# Nanobody mutations against heat shock protein 15

The target is heat shock protein 15 from Pseudomonadota: MSDSVRLDKWLWAARFFKTRQLAKKAVEGGKVHYDGARAKTSKLVEMDALIRVPQGFDVFEVRVTGISGQRRGAPEARKLYAETPESIERREREVEARRLSQQVMQHPLKRPDKKQRREIKNFQRNQGE

The starting nanobody, numbered sequentially along its chain: EVQLVESGGGVVQPGGSLRLSCAASGFTISDAAMYWYRQAAGIERELIASIDYNGNINYVDSVKGRFTISRDNSENTMYLQMNSLRAEDTGLYYCAASVGPGGSSSIYGTKMYWGQGTLVTVSS

Predicted structure:
Amino acid sequence: MSDSVRLDKWLWAARFFKTRQLAKKAVEGGKVHYDGARAKTSKLVEMDALIRVPQGFDVFEVRVTGISGQRRGAPEARKLYAETPESIERREREVEARRLSQQVMQHPLKRPDKKQRREIKNFQRNQGE
Amino acid sequence: EVQLVESGGGVVQPGGSLRLSCAASGFTISDAAMYWYRQAAGIERELIASIDYNGNINYVDSVKGRFTISRDNSENTMYLQMNSLRAEDTGLYYCAASVGPGGSSSIYGTKMYWGQGTLVTVSS
Repeated sequence: MSDSVRLDKWLWAARFFKTRQLAKKAVEGGKVHYDGARAKTSKLVEMDALIRVPQGFDVFEVRVTGISGQRRGAPEARKLYAETPESIERREREVEARRLSQQVMQHPLKRPDKKQRREIKNFQRNQGE
Repeated sequence: EVQLVESGGGVVQPGGSLRLSCAASGFTISDAAMYWYRQAAGIERELIASIDYNGNINYVDSVKGRFTISRDNSENTMYLQMNSLRAEDTGLYYCAASVGPGGSSSIYGTKMYWGQGTLVTVSS
């Protein structure tokens, strides 16, 4: 049947990284977890293993549903894993948190504009009379 | 437009059975991962059963052997057969689906879509 597949090769075949070298760097940098622990690039992928992989602002947690070292098109690569519901829920909370933070940045505490400052200053001068 | 509509909830005595249905539109259920969640009052929703993109089925331990998830692709409908119901199974039951952009299977941009829920009450 098929030979064992290294984690970095599997990540590349699953299309989490554009190149195997990028996948290897991510594993070596401690960013990829295998069954809850930092993974080694030499780790061989097993069915039902739980892999946590960062992708930009997102962190995907996926369960292995297929083992292949061949990088095929996106539909075939998608068959190698299934994202956990916990991962989906976490990503949605993070998206909502970023959306709320962006809304706060778009509505900062208002400072008086130049016209308002002038009106306040004139009012204060009149009060001192 | 992705929509999920649950039905089949109700009041049942301990040891009884119910079958929940989740009718899907806007995507093909065989192209998505599908889920059943339940939520007891005042508690965060919990996943109880799933069918993934490849048809693999998973259950949480508390429902294994009592609940059966299935789907009918010709009706684009998922089911949850619940047997040997207990008081602890009382709650609002949601179906959910993870669907990629445009109904695709892509993980990037995949969102969870939720039904409105159907209430299951197990009381003596």

All structures and changes in binding described here come from computation, not from measurement.

## CDR2 and CDR3 at the target surface

What happens with N54W and S106Y, given that binder Asn54 hydrogen-bonds to target Thr65 and the Lys79 backbone, while binder Ser106 grazes target Arg78?

The design ranks far worse than its parent, the starting nanobody, and has no reliable modelled pose. The aromatic rings may need more room than is available, though neither can be blamed alone.

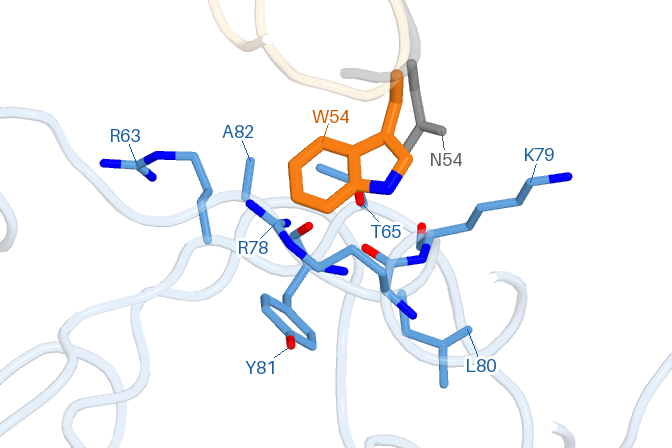
N54W is laid onto the parent's pose near target Thr65 and Lys79, with the old side chain gray, the new one orange and target residues blue. Here and below, any dashes link polar atoms that lie close in one sampled model; the text counts only contacts that most of the models share.

Binder Thr110 only brushes target Arg91, so what does T110Y do?

Computed binding goes down sharply, and the binder cannot be placed with confidence. A position that makes little contact may still lack space for a ring.

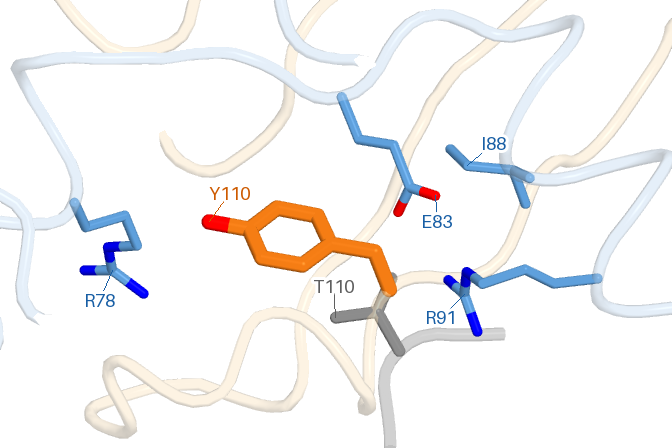
T110Y is shown with target Ile88 and Arg91.

How do S106Q and M112I fare, when binder Ser106 grazes target Arg78, and binder Met112 rests against target Ile88 and hydrogen-bonds through its backbone to target Glu92?

The pair is predicted to be very harmful. With no dependable pose, contacts cannot show which mutation is responsible.

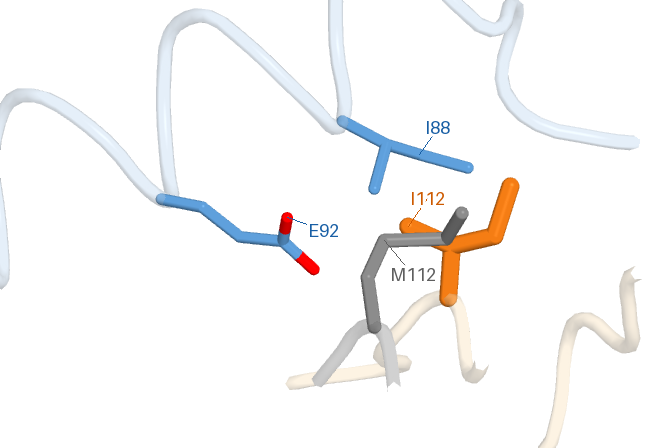
M112I is shown with target Ile88 and Glu92.

What about I107F with K111R? Binder Ile107 nestles among target Phe16, Phe60, Tyr81 and Glu83, while binder Lys111 hardly reaches target Glu92.

This design ranks far worse, and its pose is uncertain. A rigid phenyl ring may fit poorly among the target's aromatics, although K111R could also contribute.

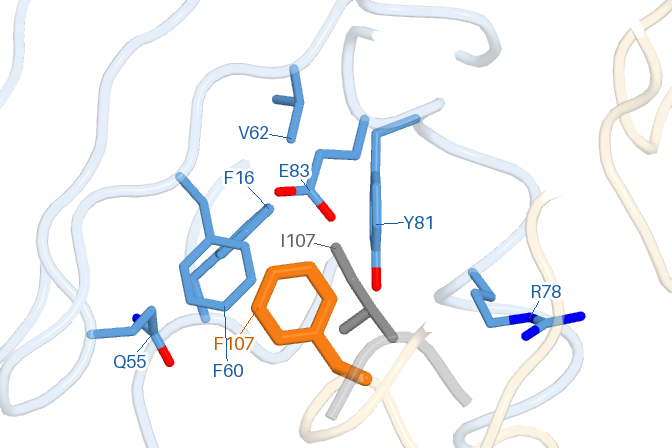
I107F is shown among target Phe16, Phe60 and Tyr81.

What follows from Y108R and M112A? Binder Tyr108 hydrogen-bonds to target Gln55 and lies against Phe60, and binder Met112 contacts target Ile88 and Glu92.

The modelled interaction gets much stronger, and this design becomes the parent. Binder Arg108 keeps the contact with target Phe60, hydrogen-bonds to the Gln55 backbone and forms a salt bridge with Asp58. Binder Ala112 sits against target Pro85 and Ile88. Elsewhere, binder Tyr37 gains a hydrogen bond to target Glu86 and binder Asp52 meets target Thr65, while binder Ile107 leaves target Glu83. Charge pairing and a closer fit around alanine may both help, but their effects are not separated.

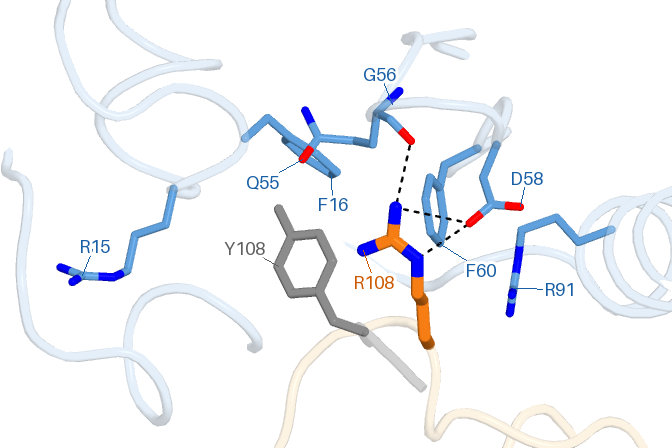
Y108R is shown with target Gln55, Asp58 and Phe60.

## Around target Asp48, Thr65 and the aromatic patch

Binder Asn58 touches and hydrogen-bonds to target Asp48, and binder Ile107 contacts target Phe16, Phe60 and Tyr81. What do N58M and I107L change?

They are predicted to be harmless but bring no gain, so the parent stays. Binder Met58 touches target Asp48 without the hydrogen bond, and binder Leu107 keeps the same aromatic neighbours. Similar packing may explain the similar result.

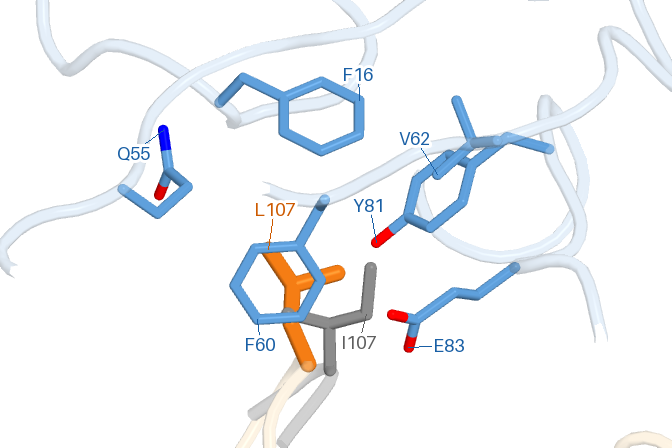
I107L is shown with target Phe16, Phe60 and Tyr81.

What is the effect of D52T and S104T, where binder Asp52 rests on target Thr65 and binder Ser104 skims target Arg78?

Computed binding goes down. Both threonines keep those contacts and binder Ile107 regains target Glu83, but binder Asn58 loses its hydrogen bond to target Asp48. That loss is a doubtful explanation, since the previous design tolerates it.

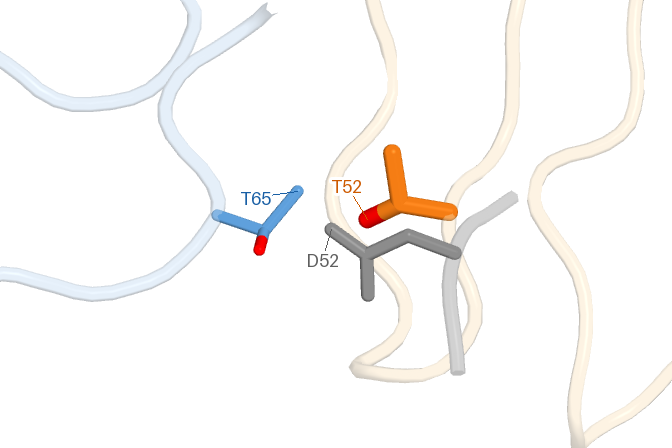
D52T is shown beside target Thr65.

How does I107R fare, replacing the binder isoleucine that lies against target Phe16, Phe60 and Tyr81?

It is predicted to stabilize the complex and is carried forward in the new parent. Binder Arg107 keeps the aromatic contacts and adds hydrogen bonds to target Gln55, Tyr81 and the backbones of Ala14 and Arg15. Its flexible stem probably packs much as isoleucine or leucine does, while its tip offers polar bonds that they and phenylalanine cannot.

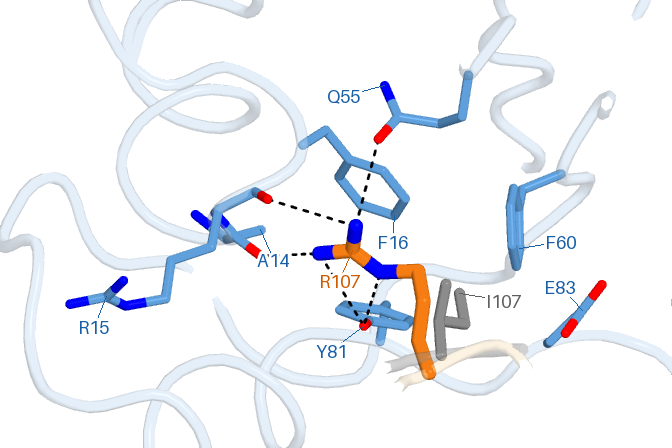
I107R is shown with target Ala14, Arg15, Gln55 and Tyr81.

## The target stretch from Glu83 to Glu92

In this parent, the backbone of binder Ser105 hydrogen-bonds to target Arg78, and binder Lys111 forms a salt bridge with target Glu92. What do S105Q and K111I do?

The design ranks far worse and yields no trustworthy pose. Isoleucine cannot pair with an acid, which is a plausible cost, but the longer glutamine may matter too.

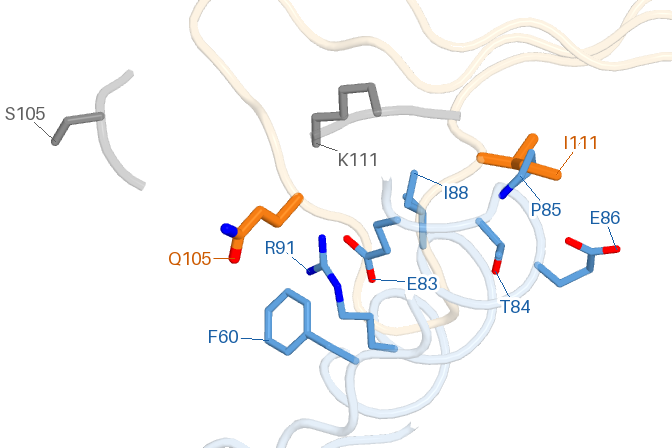
The K111I and S105Q variant is laid onto the parent's pose near target Pro85, Ile88 and Arg91.

What happens when Y35I replaces the binder's CDR1 tyrosine that leans on target Pro85?

The modelled interaction gets weaker. Binder Ile35 still touches the proline, but a flat aromatic face probably covers its ring better than a branched chain does.

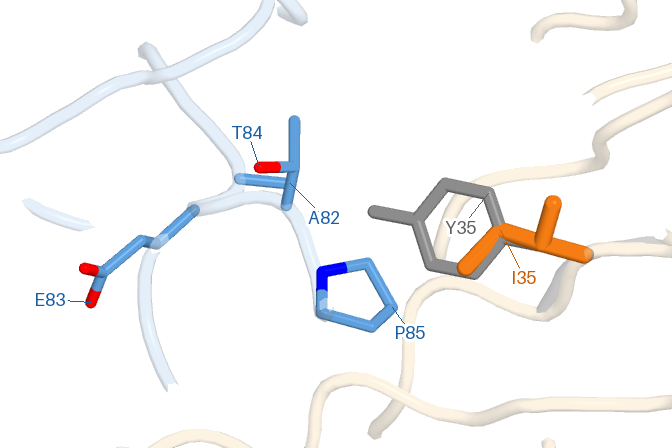
Y35I is shown beside target Pro85.

Binder Ser98 hydrogen-bonds to the backbone of target Glu83, so how does S98R perform?

It is predicted to destabilize the complex greatly, and no convincing pose emerges. Serine's short reach suggests that the target backbone lies too close to accommodate arginine.

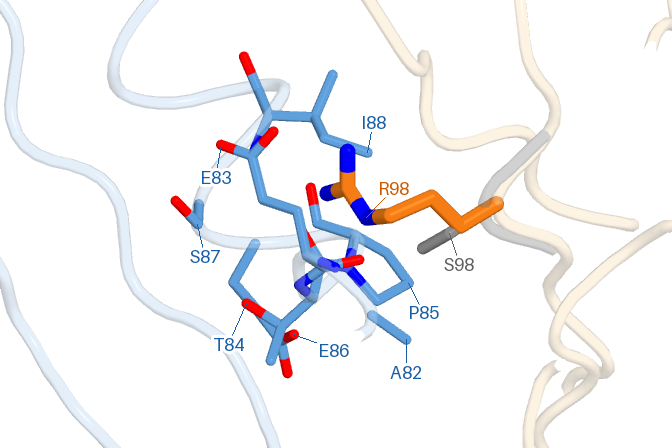
S98R is laid onto the parent's pose near target Glu83 and Pro85.

What does A112I do where the binder's alanine meets target Pro85 and Ile88?

The mutation is predicted to be harmful. Binder Ile112 keeps both contacts and also reaches target Glu89, but binder Ser98 loses its bond to the target Glu83 backbone. The extra bulk may hold the neighbouring surfaces apart.

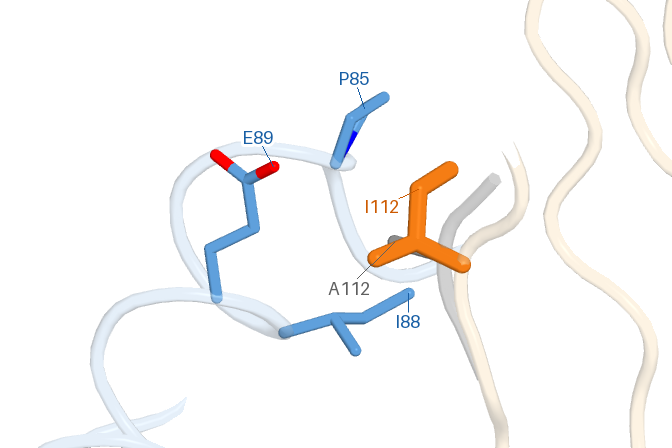
A112I is shown with target Pro85, Ile88 and Glu89.

## Polar contacts of CDR2 and CDR3

How do Y53E and N54G fare? Binder Tyr53 hydrogen-bonds to the target backbone at Arg78 and Tyr81 and lies against Lys79 and Ala82. Binder Asn54 bonds to the target backbone at Thr65 and Lys79.

Computed binding goes down. The binder adopts a different pose, in which its Glu53 just grazes target Arg63 and its Gly54 has no lasting contact. The original pair probably helps set the binder's orientation.

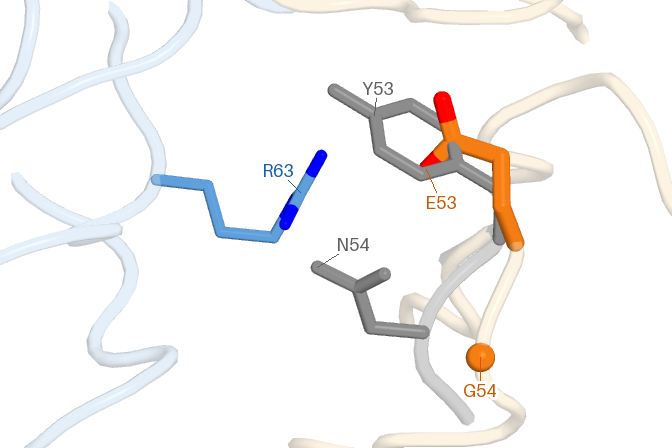
Y53E and N54G are shown near target Arg63, with the parent laid onto the new pose.

What about S98Y, another replacement for the binder serine that bonds to the target Glu83 backbone?

The design ranks far worse, with no reliable placement on the target. As with arginine, the likely problem is a large side chain in a tight space.

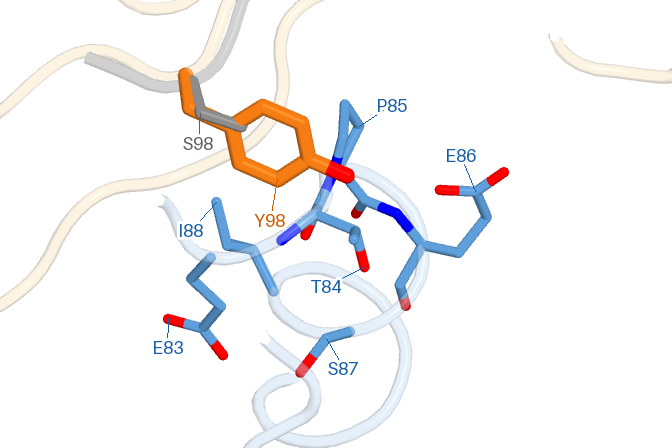
S98Y is laid onto the parent's pose near target Glu83 and Pro85.

What comes of R108G with K111R? Binder Arg108 engages target Asp58, Phe60 and the Gln55 backbone, while binder Lys111 pairs with target Glu92.

The modelled interaction gets much weaker. Binder Arg111 preserves its salt bridge, but binder Gly108 only brushes target Arg91. Binder Ser105 also loses its hydrogen bond to target Arg78, and binder Arg107 those to target Ala14 and Gln55. Removing the arginine and loosening the loop seems the likelier cause, though R108G is not tested alone.

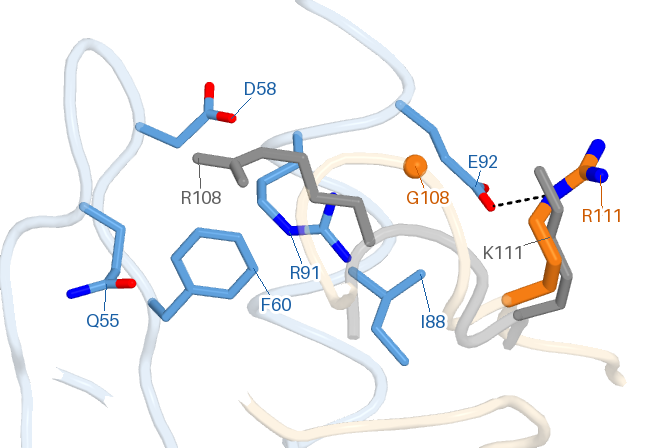
R108G and K111R are shown with target Asp58, Phe60, Arg91 and Glu92.

What do N58R and T110S do, when binder Asn58 hydrogen-bonds to target Asp48 and binder Thr110 now rests against target Ile88?

Together they are predicted to be very harmful. Binder Arg58 touches target Asp48 but also meets the positively charged Arg63. Binder Ser110 stays against target Ile88 and bonds through its backbone to Arg91. Meanwhile, binder Arg107 loses its hydrogen bond to target Tyr81, and binder Arg108 its bonds to target Gln55 and Asp58. Charge repulsion, a shifted CDR3 or both may be responsible.

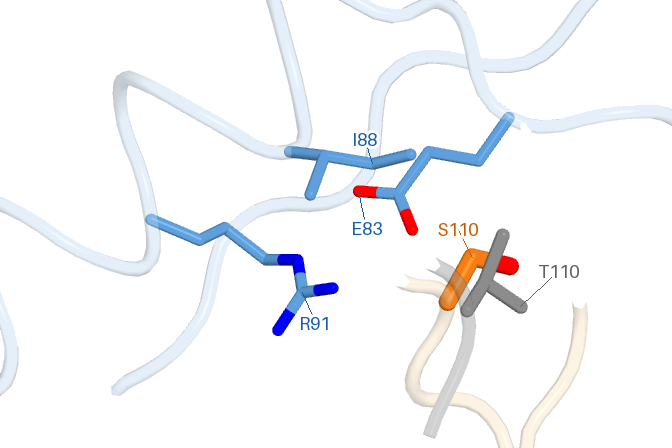
T110S is shown with target Ile88 and Arg91.

## The whole interface

The best design carries I107R, Y108R and M112A, and ranks far better than the start: EVQLVESGGGVVQPGGSLRLSCAASGFTISDAAMYWYRQAAGIERELIASIDYNGNINYVDSVKGRFTISRDNSENTMYLQMNSLRAEDTGLYYCAASVGPGGSSSRRGTKAYWGQGTLVTVSS

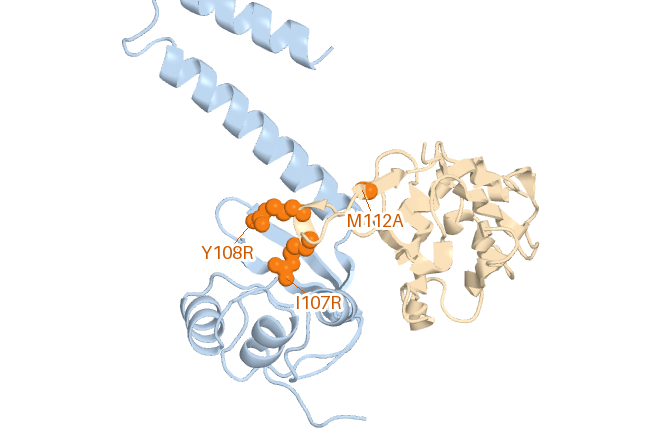
The final complex is shown with the target pale blue, the binder pale orange and the side chains that differ from the start as orange spheres.

What does this target want from a binder?

The predictions favor arginines at binder positions 107 and 108. The first combines packing against target Phe16, Phe60 and Tyr81 with hydrogen bonds, and the second pairs with target Asp58. Along the target's Glu83 to Glu92 stretch, they favor a binder with small residues at Ser98 and Ala112, an aromatic Tyr35 and a positive charge at 111. In CDR2, they favor keeping binder Tyr53 and Asn54, which bond to the target backbone.

They argue against bulky side chains at binder positions 98 and 110, and against isoleucine at 35 or 112. Glycine at 108 and a positive charge near target Arg63 also look unfavorable, although that evidence comes only from paired mutations.